Target, a PIN domain-containing protein: MTNPAGEKPTLYIETTIPSYLAARPSRDLVIAGNQQITHEWWNEERERFQIYISQAVLLEAEAGDTKASLLRTNYLKDMQILPVTGEIETIAKEYISVLGIPDKSALDAVHLAYAVIYKLDYLLTWNCKHLAHGEIRKKLKKYNFSLGLETPEIVTPNELMRRD

Starting nanobody (VHH), numbered sequentially along the chain: EVQLVESGGGLVQAGGSLRLSCAASGFILSDYLTTWYRQAPGKEREWVAAILRSGATAYADSVKGRFTISRDNSKNTVYLQMNSLKPEDTAVYYCNVLRRFESGGVTFYWGQGTQVTVSS

Co-folded model of the target and the binder:
């Protein structure tokens, strides 16, 4: 599947984005600042992109407390949902091994697989442990290159704010 | 053993209705998001509808207003009510569940599919 919107850059929203949007303000000043940036991006910038999610994002967003999950999933309503493919299921397992993602974080590999297999331009996330991390980006690019695959730009909201 | 079994497919004339069922065994459907997919011969599988744990629903644009997904927890079954059927709705319909285990591992479960044929 290629870029279905044609001219807009394509972007996969990973679950930490709706989590930051739905969360109460954090006492940690770095997290609170990132929550504010996430709201700014959501309100001012998201329309520049053709946005996609997956059933993995919905599954993760619905976890835990019912009130919190309703807030997270409400941000995601009406978004286009990418279908899972056998290629996604297969390459996600490869990513767990190749990238050193612990089994308890297997959904991180599934998010990567969606964005790679569907050839999206961006993966937007605050997951700086297993996604928006320099070592992960480097290993993923190397592995994907060996398979003839392109790699999305894995970015945080900070990196997609308009400079002007 | 985890199983998803679809039923309710068949032959129907355009404008008609069918109700598909996806019955689960080995786990509780209402604890997870359930998704209907469909695949016509020679075409890629496409996403059709989902029902979330909360009961919230989502639909592909091609079926909005014609299809309704619902869940009956007492029967551990998800339904897809398909109204105003068109020839382009002809496909094998699959239900799918993505389960997340306490260990963090994930597995996609698929049913065997049920054929829907809409004649003009």
């Amino acid at each position: 599947m290629t870029n279905p919107a044609g001219e807009k850059p394509t972007l996969y929203i990973e679950t930490t984005i709706p989590s930051y949007l739905a969360a109460r303000p954090s006492r940690d000043l770095v997290i609170a600042g990132n929550q504010q940036i996430t709201h700014e991006w959501w309100n001012e910038e998201r329309e520049r992109f053709q946005i996609y999610i997956s059933q993995a994002v919905l599954l993760e967003a619905e976890a835990g407390d019912t009130k919190a999950s309703l807030l997270r999933t409400n941000y995601l309503k009406d978004m286009q949902i990418l279908p899972v493919t056998g290629e996604i299921e297969t390459i996600a397992k490869e990513y767990i091994s190749v990238l050193g993602i612990p089994d308890k974080s297997a959904l991180d590999a599934v998010h990567l697989a969606y964005a790679v297999i569907y050839k999206l331009d961006y993966l937007l996330t605050w997951n700086c442990k297993h996604l928006a991390h320099g070592e992960i980006r480097k290993k993923l690019k190397k592995y994907n290159f060996s398979l003839g695959l392109e790699t999305p730009e894995i970015v945080t909201p900070n990196e997609l704010m308009r400079r002007d | 053993e985890v199983q998803l079994v679809e039923s309710g497919g068949g032959l129907v004339q355009a404008g008609g209705s069918l109700r598909l069922s996806c019955a689960a065994s080995g786990f509780i459907l209402s604890d997870y998001l359930t998704t209907w997919y469909r695949q016509a011969p020679g075409k890629e599988r496409e996403w059709v509808a989902a029902i979330l744990r909360s009961g919230a629903t989502a639909y592909a644009d091609s079926v909005k207003g014609r299809f309704t997904i619902s869940r009956d927890n007492s029967k551990n079954t998800v339904y897809l009510q398909m109204n105003s059927l068109k020839p382009e709705d002809t496909a094998v319909y699959y239900c799918n569940v993505l389960r997340r285990f306490e260990s963090g591992g994930v597995t996609f479960y698929w049913g065997q599919g049920t054929q829907v044929t809409v004649s003009s």

All structures and binding changes below were computed by a structure prediction model, and none was measured.

## Variant 1: F108->V

F108 in the binder's CDR3 lay against target Q55, V84 and E89. Upon F108->V, the complex was predicted to form far less readily. The variant could not be placed reliably on the target. Valine was probably too short to replace the ring.

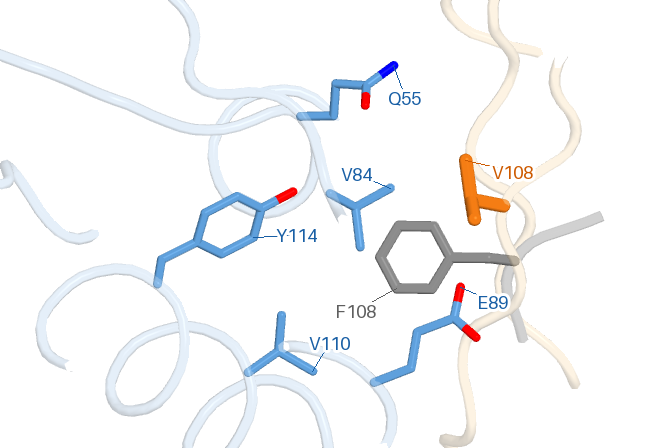
F108->V near target Q55, V84 and E89, with the old side chain in gray, the new one in orange and target residues in blue. In every panel, a dashed line is a polar contact in that particular model; some don't hold up in repeat predictions, and the text doesn't count them.

## Variant 2: L52->I

L52->I was examined next, at a CDR2 residue touching target E62 and T73. Predicted binding was greatly diminished. Isoleucine touched the same residues, so the contacts did not explain the loss. Branching closer to the backbone may have suited the loop poorly.

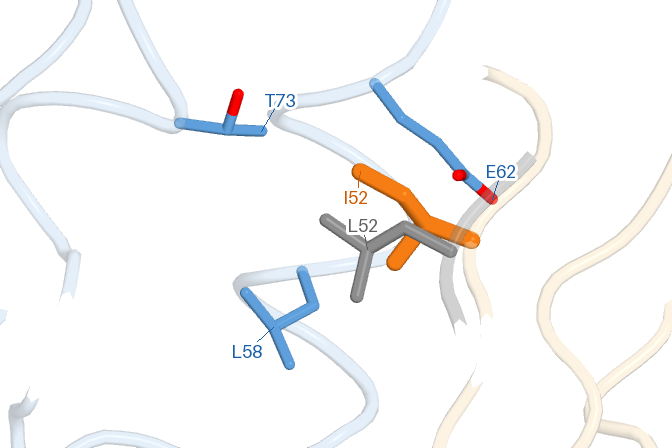
L52->I beside target L58, E62 and T73.

## Variant 3: T35->A

T35 in CDR1 only grazed target Q55. Against the parent, the T35->A variant roughly tied on predicted affinity and was not kept. Alanine also grazed Q55, suggesting that the hydroxyl had added little. Binder L33 gained contact with target Q55 while binder F108 lost it, and binder L52 left target T73.

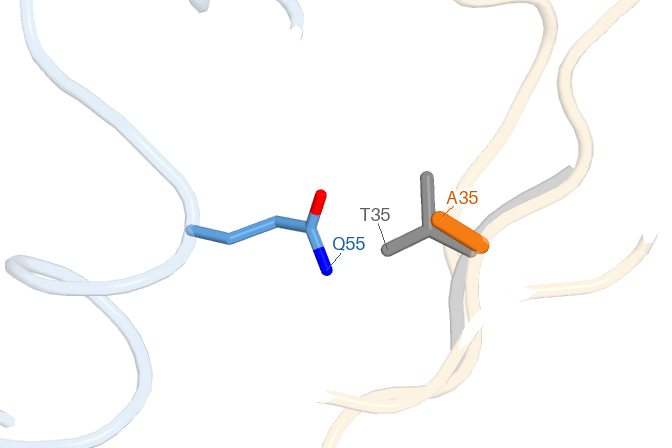
T35->A next to target Q55.

## Variant 4: R53->K

R53 in CDR2 rested on target E62, hydrogen-bonded to it through its own backbone, and bonded to the backbone of target E62 and G64. The prediction was that R53->K would leave binding about unchanged, and the parent stayed. Lysine lost the bonds to the target's backbone, which seemed dispensable, but kept the other E62 contacts.

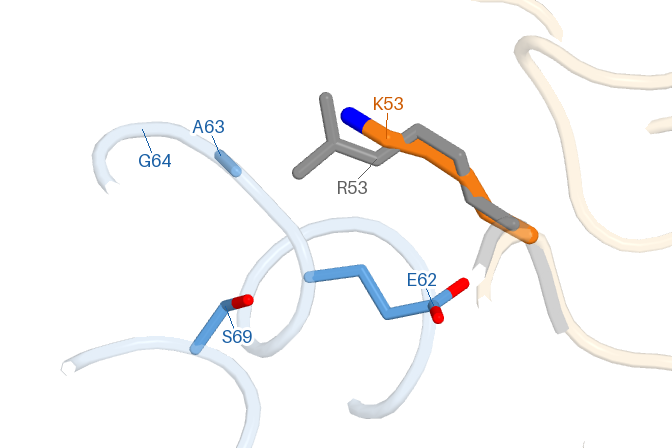
R53->K near target E62, A63 and G64.

## Variant 5: L98->N

L98 in CDR3 nestled against target Q55, A56 and L59. Upon L98->N, the modelled complex formed much less readily. No dependable binding geometry emerged. A polar amide was probably a poor match for this largely nonpolar patch of helix.

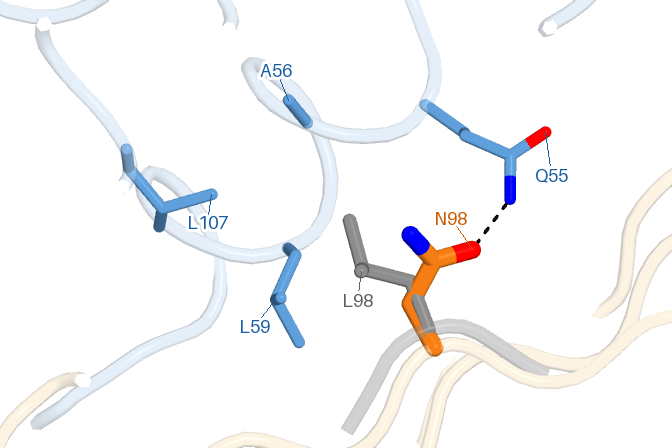
L98->N among target Q55, A56, L59 and L107.

## Variant 6: N96->Y

N96->Y replaced a CDR3 residue that hydrogen-bonded to target Q55. Computed binding was sharply reduced. Tyrosine leaned on target Q55 and V84 without that bond, and binder F108 exchanged those same residues for target K93. The bulky ring probably displaced F108. New contacts, including a backbone bond from binder G105 to target D103, did not compensate.

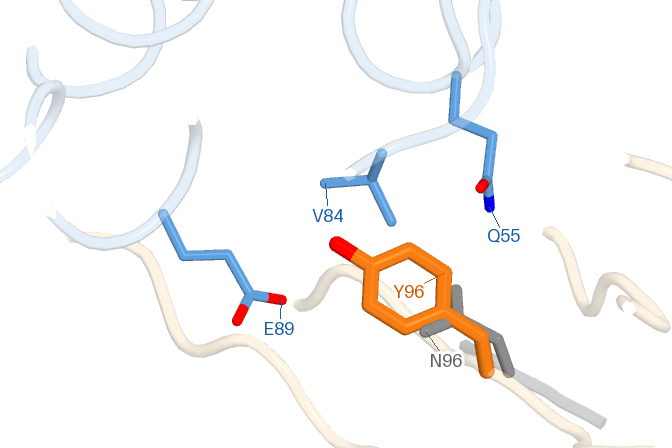
N96->Y beside target Q55, V84 and E89.

## Variant 7: F108->K

F108->K put a positive charge where the binder's ring met target Q55, V84 and E89. Against the parent, this variant lost heavily on predicted affinity. Its placement was uncertain. Lysine could in principle pair with E89, but apparently could not substitute for a broad nonpolar face.

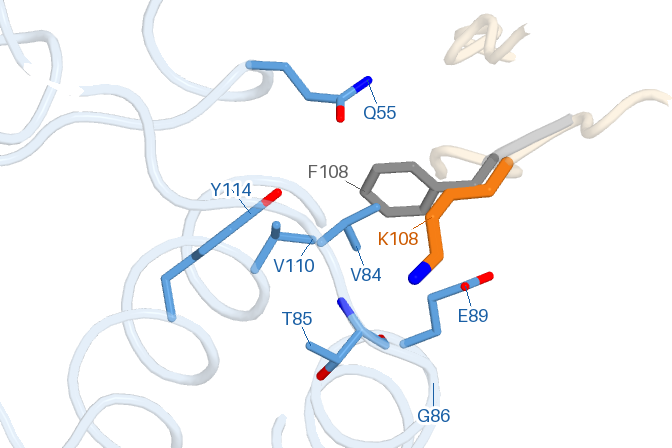
F108->K laid onto the parent's pose, near target Q55, V84 and E89.

## Variant 8: G105->T

G105 in CDR3 made only glancing contact with target D103 and A106. With G105->T, binding was expected to improve, and this variant became the parent. Threonine settled against D103, probably adding contact surface and perhaps stiffening the loop.

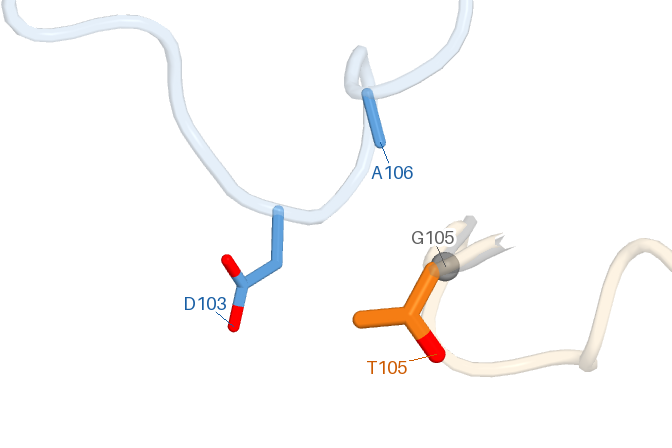
G105->T near target D103 and A106.

## Variant 9: F108->T

In the new parent, binder F108 still touched target Q55, V84 and E89. Upon F108->T, the complex was predicted to form far less readily. Threonine reached only V84, and binder T105 came away from target D103. As with valine, a small branched side chain seemed unable to span the site.

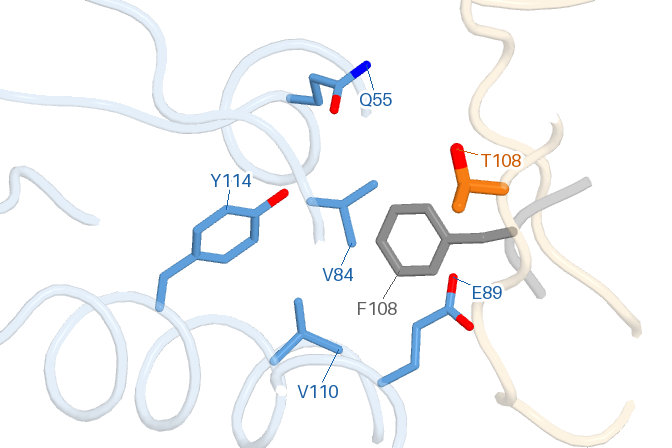
F108->T beside target Q55, V84 and E89.

## Variant 10: R53->Y

R53->Y was examined where the binder's arginine lay on target E62 and bonded to its backbone. Predicted binding was diminished. Tyrosine kept the packing and the bond from its own backbone, but not the bond to the target's, while binder T105 gained a backbone bond with target D103. Lysine had shed the same E62 bond harmlessly, so the ring's bulk or the missing positive charge was the likelier cause.

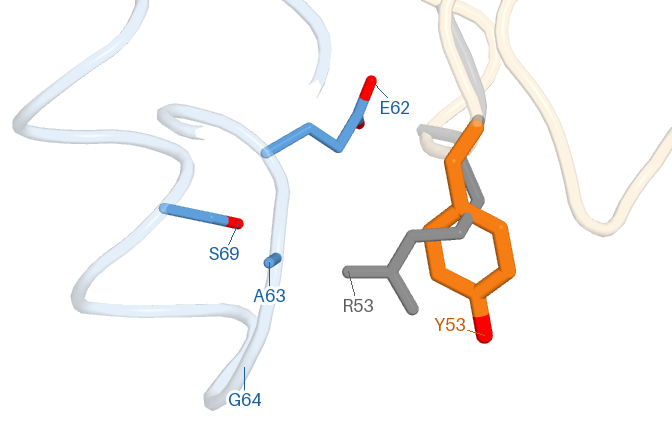
R53->Y near target E62, G64 and S69.

## Variant 11: L98->A

L98->A shortened the binder side chain that covered target Q55, A56 and L59. The variant lost to the parent on computed affinity by a wide margin. Alanine scarcely reached Q55 and L59. Binder V106 picked up target L59, but binder T105 left target D103, and binder W110 lost a hydrogen bond to target E89. Taken with L98->N, this suggested a need for nonpolar bulk.

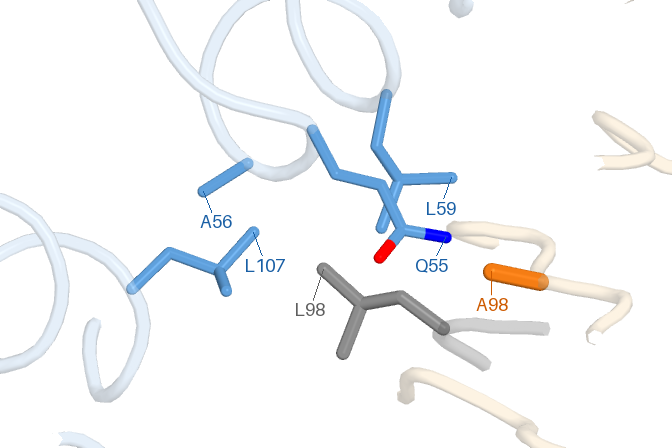
L98->A among target Q55, A56 and L59.

## Variant 12: F108->M

F108->M swapped the binder's ring on target Q55, V84 and E89 for a flexible nonpolar chain. Binding was expected to be severely compromised. The prediction gave no trustworthy arrangement of the complex. Since valine, lysine and threonine had also fared badly, the site probably needed the ring's size and flat shape, beyond hydrophobicity alone.

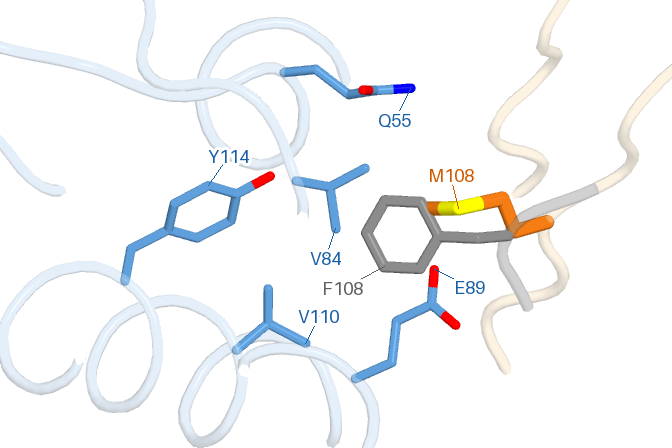
F108->M near target V84, E89, V110 and Y114.

## Variant 13: A58->L

A58 in CDR2 had no consistent contact with the target. Upon A58->L, the modelled complex formed more readily, and the mutation joined G105->T in the parent. The leucine reached target L58 and K77, probably extending the nonpolar interface. Binder L33 gained target L59, while binder R45 met target P83 and took over from binder Y37 in bonding to the backbone of target V84.

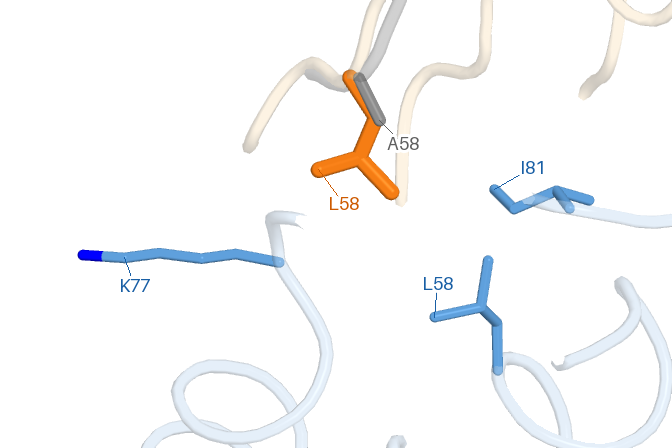
Binder A58->L beside target L58, K77 and I81.

## Variant 14: L33->F

L33->F was examined at a CDR1 residue resting on target L58 and L59. Predicted binding was weakened. Phenylalanine kept these contacts and added target Q55, and binder Y37 regained its bond to target V84. However, binder R45, L52 and L58 lost target P83, T73 and K77, respectively. The larger ring may have pushed its neighbours out of position.

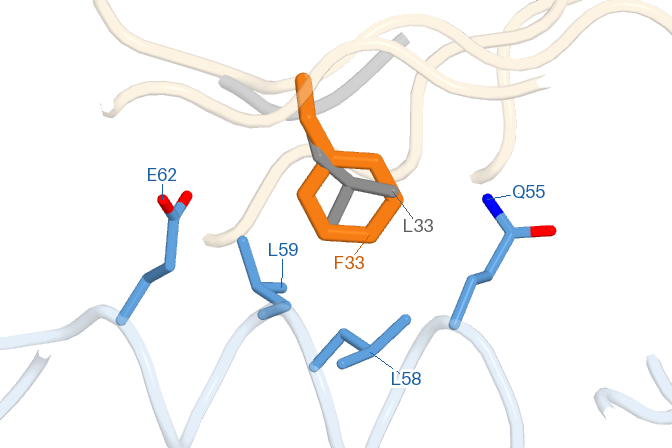
L33->F near target Q55, L58 and L59.

## Variant 15: G104->F

G104 in CDR3 brushed target D103, K104 and A106. Against the parent, the G104->F variant lost on predicted affinity. The ring lay on target K104 and binder L33 gained target Q55, but binder T105 left target D103 and binder S54 lost its hydrogen bond to target E62. The loop may have needed glycine's small size or flexibility here.

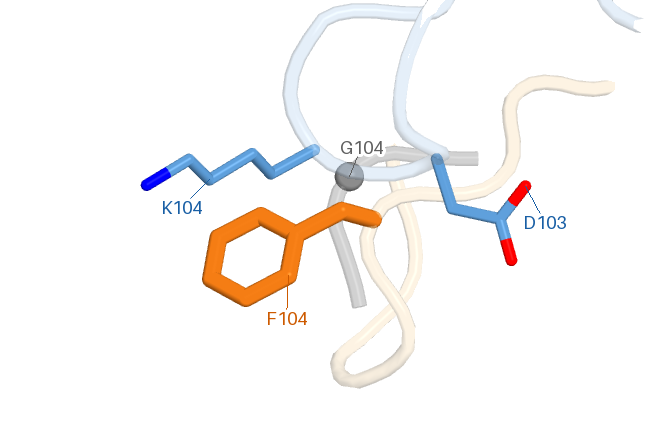
Binder G104->F beside target D103 and K104.

## Variant 16: L33->Q

L33->Q placed an amide where the binder's leucine touched target L58 and L59. Binding was expected to improve, and the mutation was kept. Glutamine stayed against target L58 and hydrogen-bonded to target E62 and the backbone of target L58 and L59, although binder R45 lost target P83. It probably satisfied polar groups that neither leucine nor phenylalanine could.

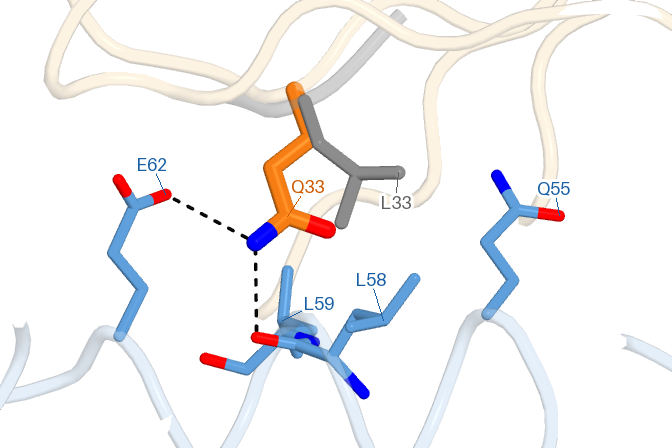
L33->Q near target L58, L59 and E62.

## Final design

The best design carried L33->Q, A58->L and G105->T. It was predicted to bind far better than the starting nanobody, with a confidently modelled interface.

Final sequence: EVQLVESGGGLVQAGGSLRLSCAASGFILSDYQTTWYRQAPGKEREWVAAILRSGATLYADSVKGRFTISRDNSKNTVYLQMNSLKPEDTAVYYCNVLRRFESGTVTFYWGQGTQVTVSS

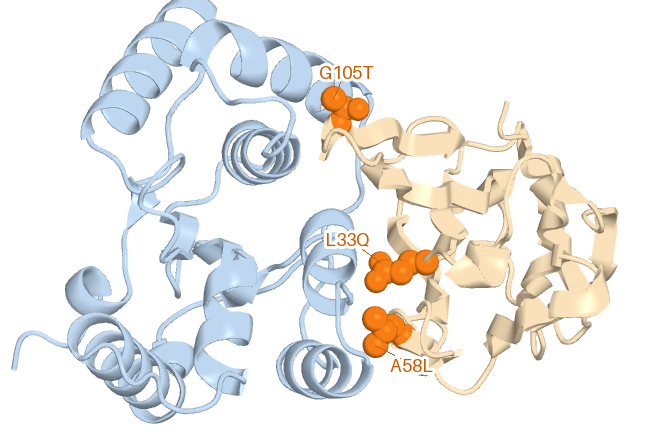
The final complex, with the target in pale blue, the binder in pale orange and the mutated side chains as orange spheres.

## What the predictions favored

The predictions favored keeping binder F108, L98 and N96 around target Q55: an aromatic ring reaching target V84 and E89, a bulky aliphatic chain on target A56 and L59, and a small amide bonding to Q55 itself. Framework residues Y37, R45, W47 and W110 lined the target's loop from I81 to V84, but were never varied.

Near target E62, the preferred binder residues were a hydrogen-bonding glutamine at 33, leucine at 52, and a long, positively charged arginine or lysine at 53. Gains also came at binder positions that had made little contact, with leucine at 58 reaching target L58 and K77, and threonine at 105 reaching target D103.

The predictions argued against non-aromatic replacements at binder position 108, small or polar residues at 98, isoleucine at 52, and aromatic rings at 33, 53, 96 or 104.